Design review: computed edits to a 65-residue minibinder against NADH-quinone oxidoreductase

The target is NADH-quinone oxidoreductase, possibly a single domain of it.

Target sequence: MSTLERIAALLPAGGYVEAPAGKAKDGILTLEIEAEALALALTRLAPEAGFETVTLITAIDHMDADGLVRGKRFEVCYQFLSLAHGDRVRLLLSVDEDDPKAPTATKAFAGAAFMERECFDMFGIVFEGHDNLRRLLMPEAFEHHPLRKDFPHRGIEPDKLYNQWNRERGGAPS
Starting binder, the first incumbent: SDFKSPKDEMLYMIKVYKRPLDFFENMGDEDNAKIAKEFGKAALEFAKKEYGKLPEDIQKDWENL

Co-folded model of the target and the binder:
């Protein structure tokens, strides 16, 4: 049974499409999936399709070089591995900048907890159902999401950012 | 705290930038890769200045980027 057939068996009809050819150059099966189908997939991928491991949770910012956003600004990426079947799958959920919400994977994948906090921290994606969604990496007072394309002065002097980070942690040489 | 020390937290942050960087490069997303690379390299340089020599695996992850 193909990777796609295993996943399709657990999803509602019309809840996903395969990503266009050329979108995923690494050859991983990539599905553009609706939020309701994704929430269902997140409960079933491990027990029903053998994807026991989440390997990545991140986001793609689709703002163009001119600062324009056409359609939904972010795609939230969930990537899974099946050691037993030797295959991977990538699920992409498009979300609006104004309400950048995605379903949590933490109920089925303990490894998602920090990855979702990382994604929230870097891109501002809110993972609904996460019990402890708060900044992990950036200073609490930092009001920006540094991997967004429109982050003010995109390379805001990293020394200034990490110096602030260090002060808030009470950092000292180890 | 989520980490044993500020050093451990910063080392973790450097590793975290590598994951989206690798993802963007594997997708062929040069614009997003550039941003992740810039912030990850800056975190690495900050950590070298603040904590001295870093674990070899972390330095090799960013070598030639």
């Amino acid at each position: 049974m193909s990777t796609l057939e295993r996943i399709a068996a657990l999803l509602p009809a019309g809840g996903y499409v395969e990503a266009p050819a050329g979108k995923a150059k690494d050859g991983i099966l990539t599905l553009e999936i609706e939020a309701e189908a994704l929430a269902l997939a997140l409960t079933r991928l491990a027990p029903e399709a053998g994807f026991e491991t989440v390997t990545l949770i991140t986001a793609i910012d689709h703002m163009d070089a001119d600062g324009l956003v056409r359609g939904k600004r972010f795609e939230v990426c969930y990537q899974f591995l099946s050691l037993a079947h030797g295959d991977r799958v990538r699920l992409l959920l498009s979300v609006d900048e104004d309400d950048p919400k995605a379903p949590t994977a933490t109920k089925a994948f303990a490894g998602a907890a920090f990855m979702e906090r990382e994604c929230f921290d870097m891109f501002g994606i809110v993972f609904e159902g996460h019990d402890n969604l708060r900044r992990l990496l950036m200073p609490e007072a930092f009001e920006h999401h540094p991997l967004r394309k429109d982050f003010p002065h995109r390379g805001i002097e990293p020394d200034k950012l990490y110096n602030q980070w260090n002060r808030e942690r009470g950092g000292a040489p180890s | 705290s989520d980490f044993k020390s500020p050093k451990d937290e910063m080392l973790y942050m450097i590793k975290v930038y590598k994951r989206p960087l690798d993802f963007f490069e594997n997708m062929g997303d040069e614009d997003n890769a550039k941003i992740a690379k810039e912030f990850g390299k800056a975190a690495l340089e900050f950590a070298k200045k603040e904590y001295g020599k870093l674990p070899e695996d972390i330095q090799k992850d960013w070598e030639n980027l």

Every structure and every binding outcome below is computed; nothing here has been measured in an experiment.

The first candidate carries F3K/F23V. In the incumbent, the binder's Phe3, in the N-terminal loop, lies against the target's Phe114 and Leu136. Its Phe23, on helix 1, fills a patch made by the target's Leu56, Thr58, Ile60, Cys77 and Arg90. The predicted affinity call for F3K/F23V is down, so the incumbent stays. Lys3 finds no lasting partner on the target, and Val23 keeps only Leu56. The likely reason is lost aromatic bulk at one or both positions; the pair cannot be split.

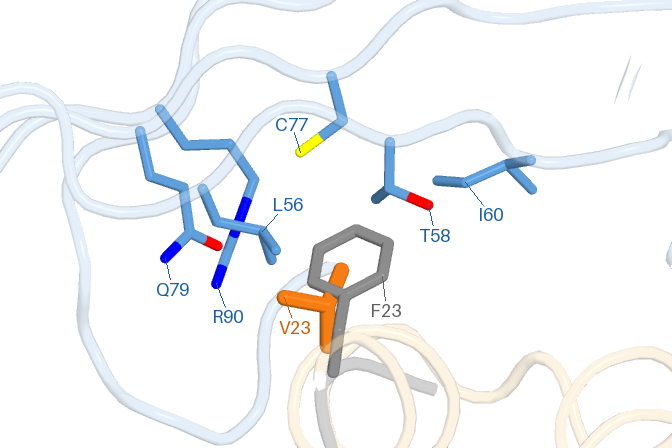
Close-up of F23V, with the old side chain gray, the new one orange and the target's Leu56, Thr58, Ile60, Cys77, Gln79 and Arg90 blue. Only one of the repeated predictions is pictured each time, with dashes for its possible hydrogen bonds; the discussion ignores those that don't recur across predictions.

Next comes M13L/N26D, both on helix 1. The binder's Met13 sits among the target's Leu137, Met138, Tyr162 and Trp165, while its Asn26 rests on the target's Asp26. In the M13L/N26D candidate, the predicted bond with the target is as strong as in the incumbent, which is kept. Leu13 holds all but the Trp165 contact. Asp26 of the binder now faces Asp26 of the target, two like charges that should repel mildly. Leucine is probably a fair stand-in for methionine here, though a small gain and a small loss could also be cancelling.

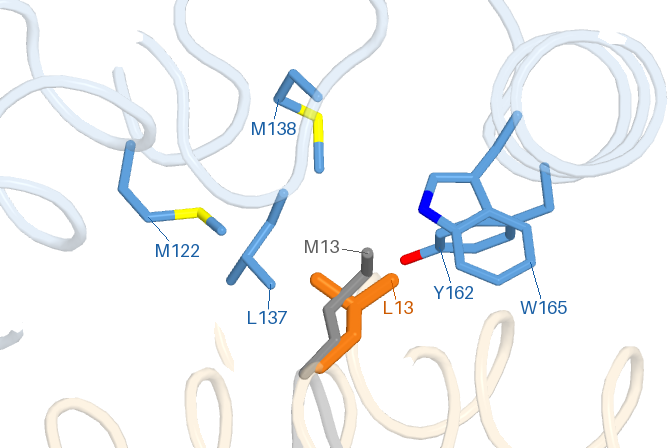
Close-up of M13L beside the target's Met122, Leu137, Met138, Tyr162 and Trp165.

The edit D2S changes the N-terminal loop. The binder's Asp2 touches the target's Phe114 and Leu136 and forms salt bridges with its Arg117 and Arg134. For binding to the target, D2S is predicted to be inconsequential, and the incumbent stands. Ser2 makes no steady contact, so both salt bridges vanish at no visible cost. A plausible reading is that charge pairs at this flexible end add little in the model.

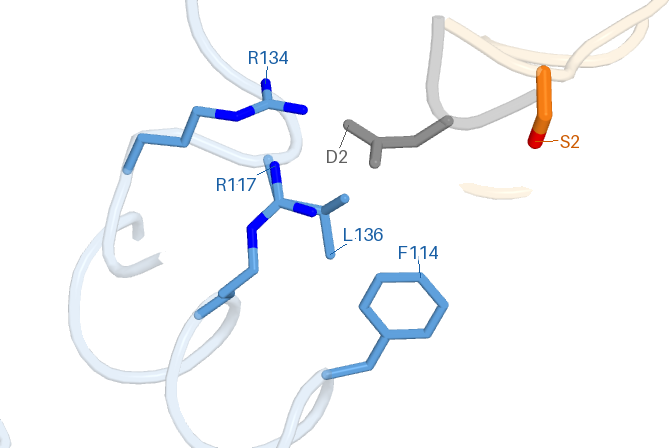
Close-up of D2S near the target's Phe114, Arg117, Arg134 and Leu136.

Y51D works near the end of helix 2, where the binder's Tyr51 only grazes the target's Trp165 and Asn166. Judged against the incumbent, the Y51D candidate's hold on the target is predicted to be much looser, so it is dropped. Asp51 has no steady contact. Elsewhere, binder residues Pro6, Met10 and Met13 each lose a contact, while Tyr12, Arg19 and Asp29 each gain one. Swapping an aromatic ring for a negative charge may suit this edge poorly, but the contacts do not account for so large a drop.

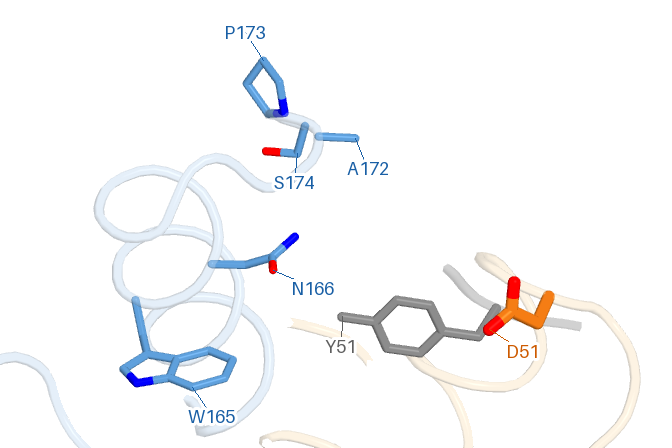
Close-up of Y51D, with the target's Trp165, Asn166, Ala172, Pro173 and Ser174.

D31K sits at the start of helix 2, where the binder's Asp31 lightly brushes the target's Lys149. Provided D31K is present, the binder's hold on the target is expected to loosen, and the incumbent remains. Lys31 actually touches more than Asp31 did: it lies along Lys149 and hydrogen-bonds to that residue's backbone. The binder's Phe24 meanwhile leaves the target's Ala59 and Ile60 for Phe123 and Leu147. The probable fault is charge, since the edit puts a positive side chain beside a positive one.

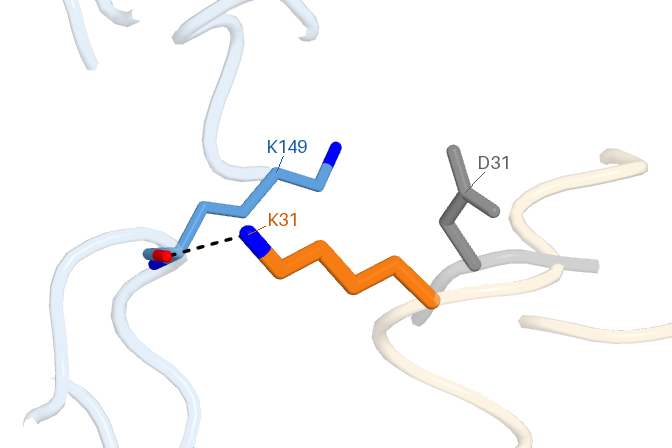
Close-up of D31K beside the target's Lys149.

D29L falls in the loop between the helices, where the binder's Asp29 just reaches the target's Ile60. The short version for D29L: likely better binding, by a plain margin. This candidate becomes the new incumbent. Leu29 settles properly against Ile60, and the binder's Tyr12 also picks up the target's Leu136. The inference is simple: a greasy side chain suits a greasy neighbor better than a charged one does.

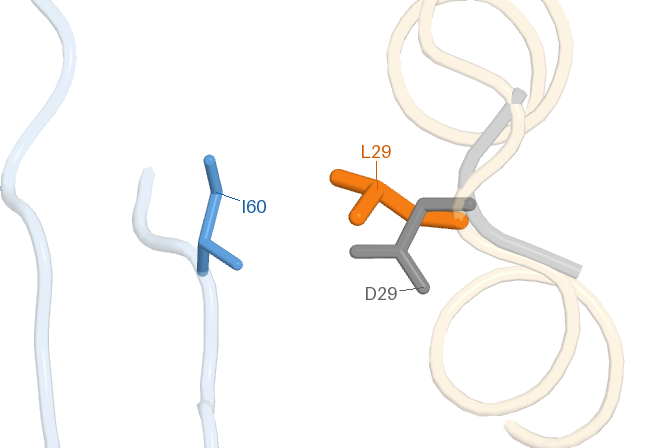
Close-up of D29L against the target's Ile60.

P6S is made near the start of helix 1, where the binder's Pro6 lies against the target's Trp165 and Arg169. The predicted affinity call is flat, and P6S is not carried forward. Ser6 keeps Trp165 and gives up Arg169. The small side chain apparently retains enough of the contact that the model sees no difference.

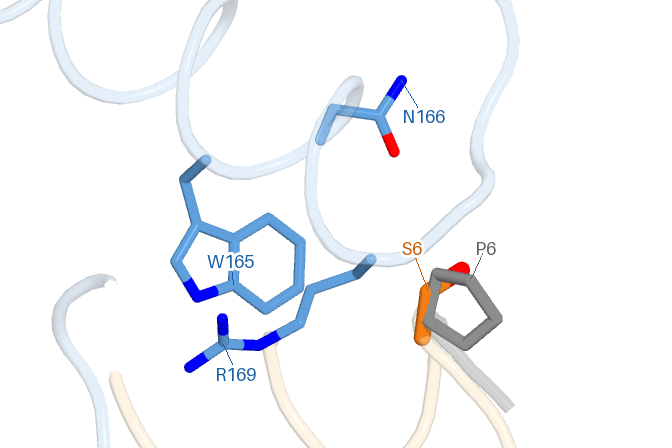
Close-up of P6S near the target's Trp165, Asn166 and Arg169.

R19K, in the middle of helix 1, replaces an arginine that forms a salt bridge with the target's Glu118. In the R19K candidate, the predicted bond is as strong as in the incumbent, which stays in place. Lys19 forms the same salt bridge. Positive charge is probably what matters opposite Glu118, more than the particular group that carries it.

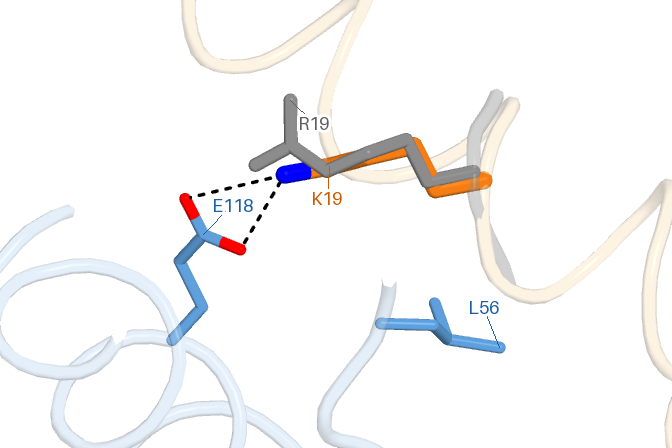
Close-up of R19K with the target's Leu56 and Glu118.

F3V/M27W returns to Phe3, which in this incumbent touches only the target's Leu136, and adds a change at the end of helix 1. There the binder's Met27 lies over the target's Lys23, Ala24 and Arg90. For binding to the target, F3V/M27W is predicted to be very harmful, and the incumbent stays. Val3 has no steady contact. Trp27 touches more of the target than Met27 did, adding Thr30, Ile60 and Leu92, yet this does not help. Tryptophan may simply be too bulky for the site, but with two edits together that remains a guess.

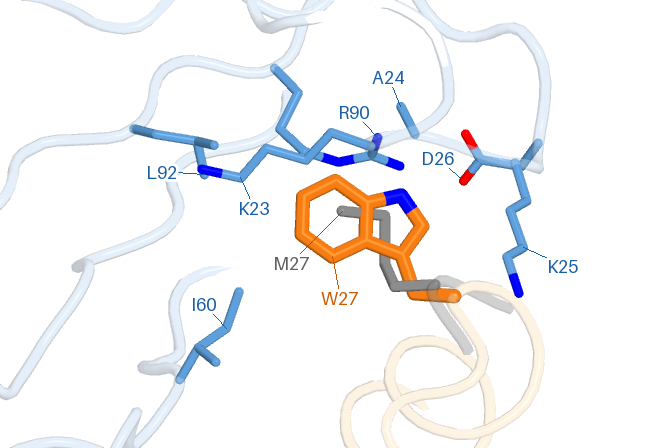
Close-up of M27W among the target's Lys23, Ala24, Lys25, Asp26, Ile60, Arg90 and Leu92.

G28I is one step further on, in the loop, where the binder's Gly28 comes near the target's Lys25 without really engaging it. Judged against the incumbent, the G28I candidate's hold is predicted to be neither firmer nor looser, so the edit is set aside. Ile28 does rest on Lys25, and the binder's Asn26 gains a backbone-to-backbone hydrogen bond with the same residue. A greasy side chain against a charged lysine is a modest match, which may be why the added contact earns nothing.

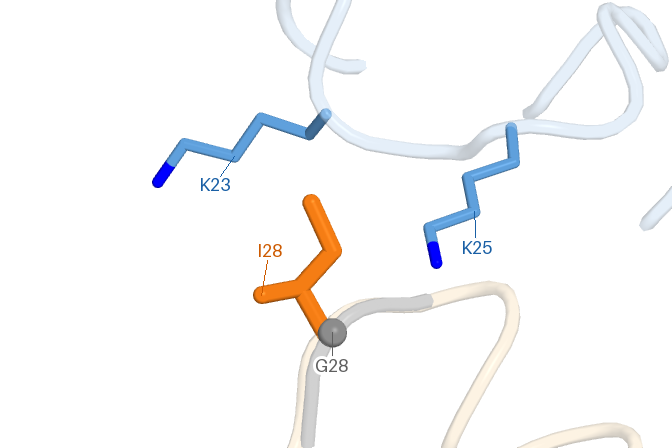
Close-up of G28I with the target's Lys23 and Lys25.

M10Q alters helix 1 where the binder's Met10 touches the target's Tyr162 and Trp165. Provided M10Q is present, the binder's hold is expected to stay as it is, and the incumbent does too. Gln10 makes no steady contact, and the binder's Pro6 and Phe39 lose contacts as well. The contacts alone would suggest a penalty, and they do not explain why none is predicted.

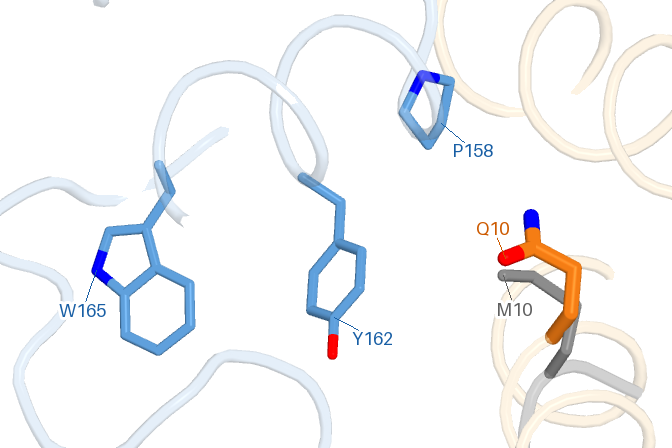
Close-up of M10Q near the target's Pro158, Tyr162 and Trp165.

Y17F/E50I removes polar groups from both helices. The binder's Tyr17, on helix 1, lies against the target's Met122 and Leu147 and hydrogen-bonds to its Tyr162; Glu50, on helix 2, hydrogen-bonds to the target's Asn166. The short version for Y17F/E50I: likely no change in binding, and no change of incumbent. Phe17 keeps both greasy contacts but not the hydrogen bond, and Ile50 only skims the target's Ser174. The retained ring at position 17 may be doing most of the work there.

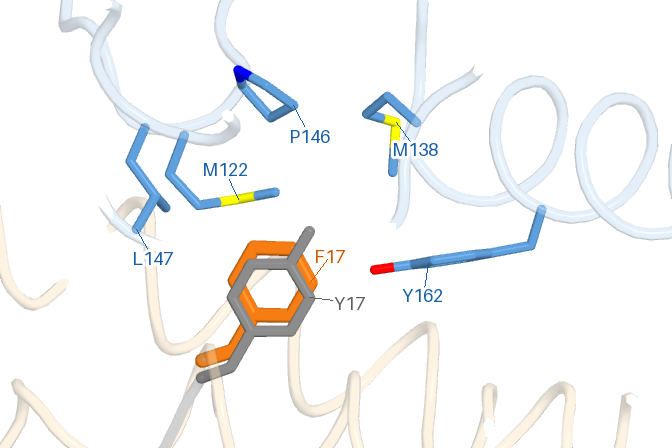
Close-up of Y17F with the target's Met122, Met138, Pro146, Leu147 and Tyr162.

F3H/Y17H tries histidine at two familiar positions: Phe3, against the target's Leu136, and Tyr17, with the target contacts just described. The predicted affinity call is flat again, and the incumbent holds its place. His3 has no steady partner. His17 still touches Met122 and Leu147 and trades the hydrogen bond to Tyr162 for one to the target's Glu118. Position 17 seems to accept a ring that can find a polar partner nearby, though the paired edit leaves some doubt.

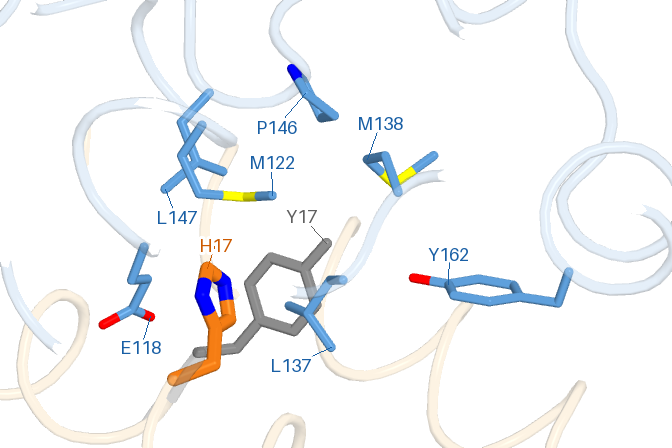
Close-up of Y17H with the target's Glu118, Met122, Leu137, Met138, Pro146, Leu147 and Tyr162.

M13F/V16E changes two helix 1 residues. The binder's Met13 touches the target's Leu137, Met138, Tyr162 and Trp165, and its Val16 lies against Glu118 and Leu137. In the M13F/V16E candidate, the predicted bond is as strong as in the incumbent, which is retained. The pose shifts: Phe13 now meets Met122 and Leu137, while Glu16 merely approaches Glu118, a like charge. New greasy contacts made by the binder's Met10, Phe24 and Ala36 may offset what is lost.

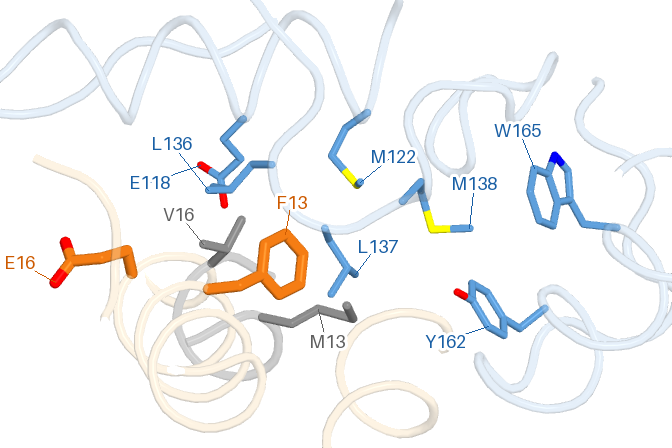
Close-up of M13F and V16E with the target's Glu118, Met122, Leu136, Leu137, Met138, Tyr162 and Trp165.

E9Q/A43L pairs a helix 1 edit with one on helix 2. The binder's Glu9 touches the target's Trp165 and Arg169 and forms a salt bridge with that arginine; its Ala43 rests on the target's Tyr162. For binding to the target, E9Q/A43L is predicted to be beneficial, and it becomes the new incumbent. Gln9 keeps Trp165, hydrogen-bonds to Arg169 and also to the backbone of Leu136 and Leu137. Leu43 moves to the target's Pro158. The neutral amide may suit this mixed surface better than a full charge, but the larger side chain at 43 could equally be responsible.

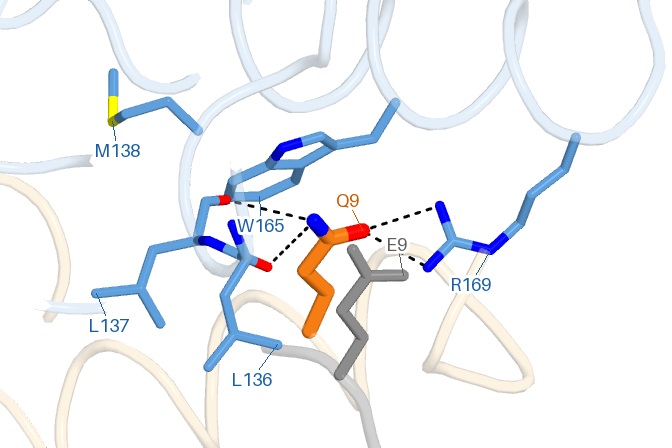
Close-up of E9Q with the target's Leu136, Leu137, Met138, Trp165 and Arg169.

M10V/L29Y tests Met10, now touching only the target's Trp165, together with Leu29, which sits on the target's Ile60. Judged against the incumbent, the M10V/L29Y candidate's hold is predicted to be looser, and it goes no further. Val10 keeps Trp165. Tyr29 keeps Ile60 and adds the target's Lys23 and His62, but the binder's Leu43 loses Pro158. Leucine may be the better fit for Ile60 than a larger, more polar ring, although the two edits are not separated.

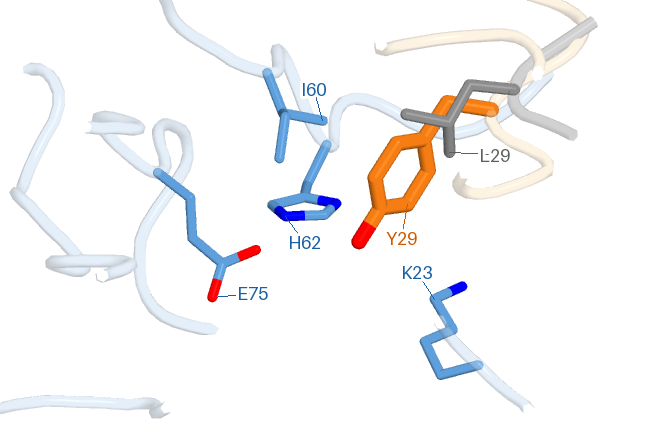
Close-up of L29Y with the target's Lys23, Ile60, His62 and Glu75.

N32F is made early in helix 2, where the side chain of the binder's Asn32 hydrogen-bonds to the backbone of the target's Asp61. Provided N32F is present, the binder's hold is expected to loosen greatly, so the incumbent stays. Phe32 gains contact with the target's Phe123, Leu147 and Lys149, but it cannot make the side-chain hydrogen bond. Losing that polar match is the likeliest cause, and the new greasy contacts evidently do not repay it.

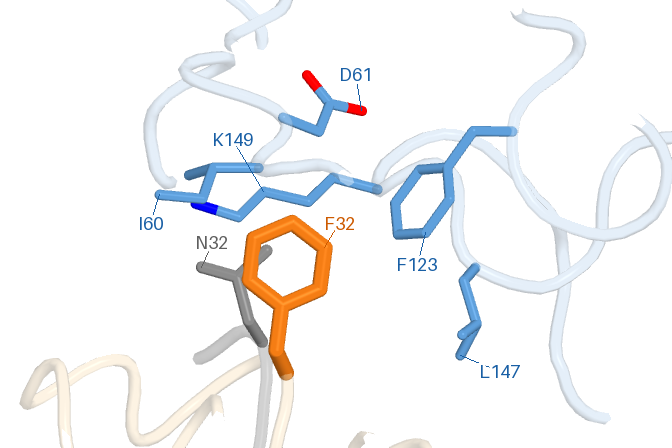
Close-up of N32F with the target's Ile60, Asp61, Phe123, Leu147 and Lys149.

Y51T comes back to the binder's Tyr51, which here only skims the target's Tyr162. The short version for Y51T: likely worse binding, and the incumbent is kept. Thr51 has no steady contact, and the binder's Ser1 also lets go of the target's Arg169. Together with Y51D, this hints that the aromatic ring itself is worth keeping, even though its visible contacts are too slight to show why.

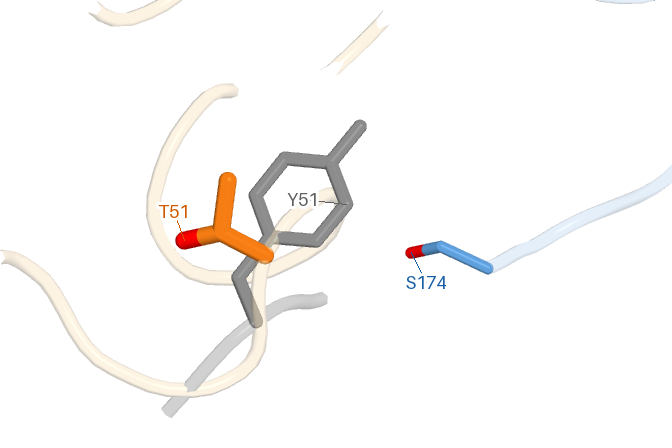
Close-up of Y51T near the target's Ser174, with the old binder laid onto the new pose.

P20K is on helix 1, where the binder's Pro20 lies against the target's Leu147. The predicted affinity call is up, and P20K becomes the incumbent. Lys20 forms a salt bridge with the target's Glu118 and both touches and hydrogen-bonds to its Thr58. The pose shifts, bringing the binder's Met13 to Phe114 and Glu118 and its Val16 to Met115, while Ser1 loses Arg169 and Asp2 loses Arg117. A positive charge near Glu118 is the plainest explanation.

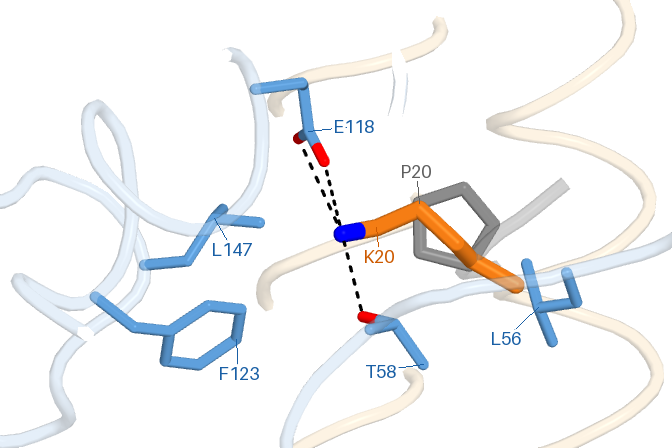
Close-up of P20K with the target's Leu56, Thr58, Glu118, Phe123 and Leu147.

That leaves the P20K candidate as the overall best. It carries D29L, E9Q/A43L and P20K, and it is predicted to bind far better than the starting design.

Final design: SDFKSPKDQMLYMIKVYKRKLDFFENMGLEDNAKIAKEFGKALLEFAKKEYGKLPEDIQKDWENL

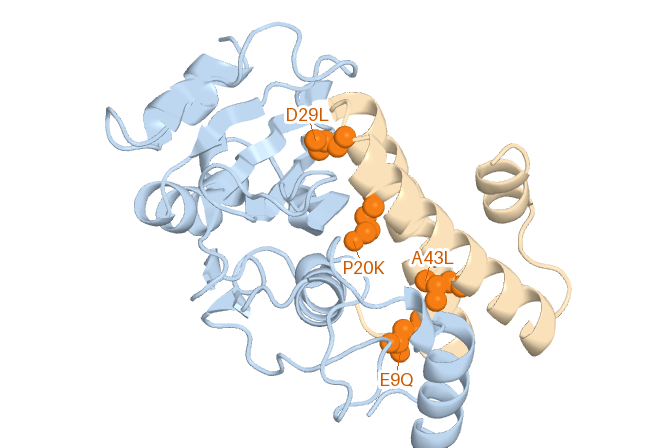
The whole final complex, with the target pale blue, the binder pale orange and the side chains that differ from the start shown as orange spheres.

What the predictions favor is a binder that matches this target's greasy and charged patches separately. The greasy strand patch around the target's Leu56, Thr58, Ile60 and Cys77 is covered by the binder's Phe23, and trimming it to valine went with a predicted loss, though alongside F3K. Next to it, position 29 favors leucine against Ile60: it beat aspartate on its own, while tyrosine did worse in company with M10V. Around the target's Glu118, positive side chains look right, with lysine favored at 20 and either lysine or arginine accepted at 19.

Position 32 wants a side chain that can hydrogen-bond to the backbone of Asp61; asparagine does this, and phenylalanine is heavily penalized. Position 51 favors tyrosine over aspartate or threonine, for reasons the contacts leave open. Position 9 may prefer glutamine to glutamate, but that gain is shared with A43L, and Leu43 has no notable contact in the final pose. Position 17 tolerates tyrosine, phenylalanine or histidine, so a ring is a sensible choice there.

Some places offer more freedom. Single edits at 2, 6, 10 and 28 changed nothing in the predictions, and position 13 took leucine or phenylalanine in paired edits without net cost. Phe3 is less clear, since its replacements went with anything from no change to a large loss, always beside another edit.

The things to avoid are a lysine at 31 facing the target's Lys149, a greasy side chain in place of Asn32, and probably tryptophan at 27, where F3V clouds the verdict. More contact is not a reliable guide by itself: D31K, N32F and the M27W pair all gained contacts at the edited site and were still predicted to bind worse.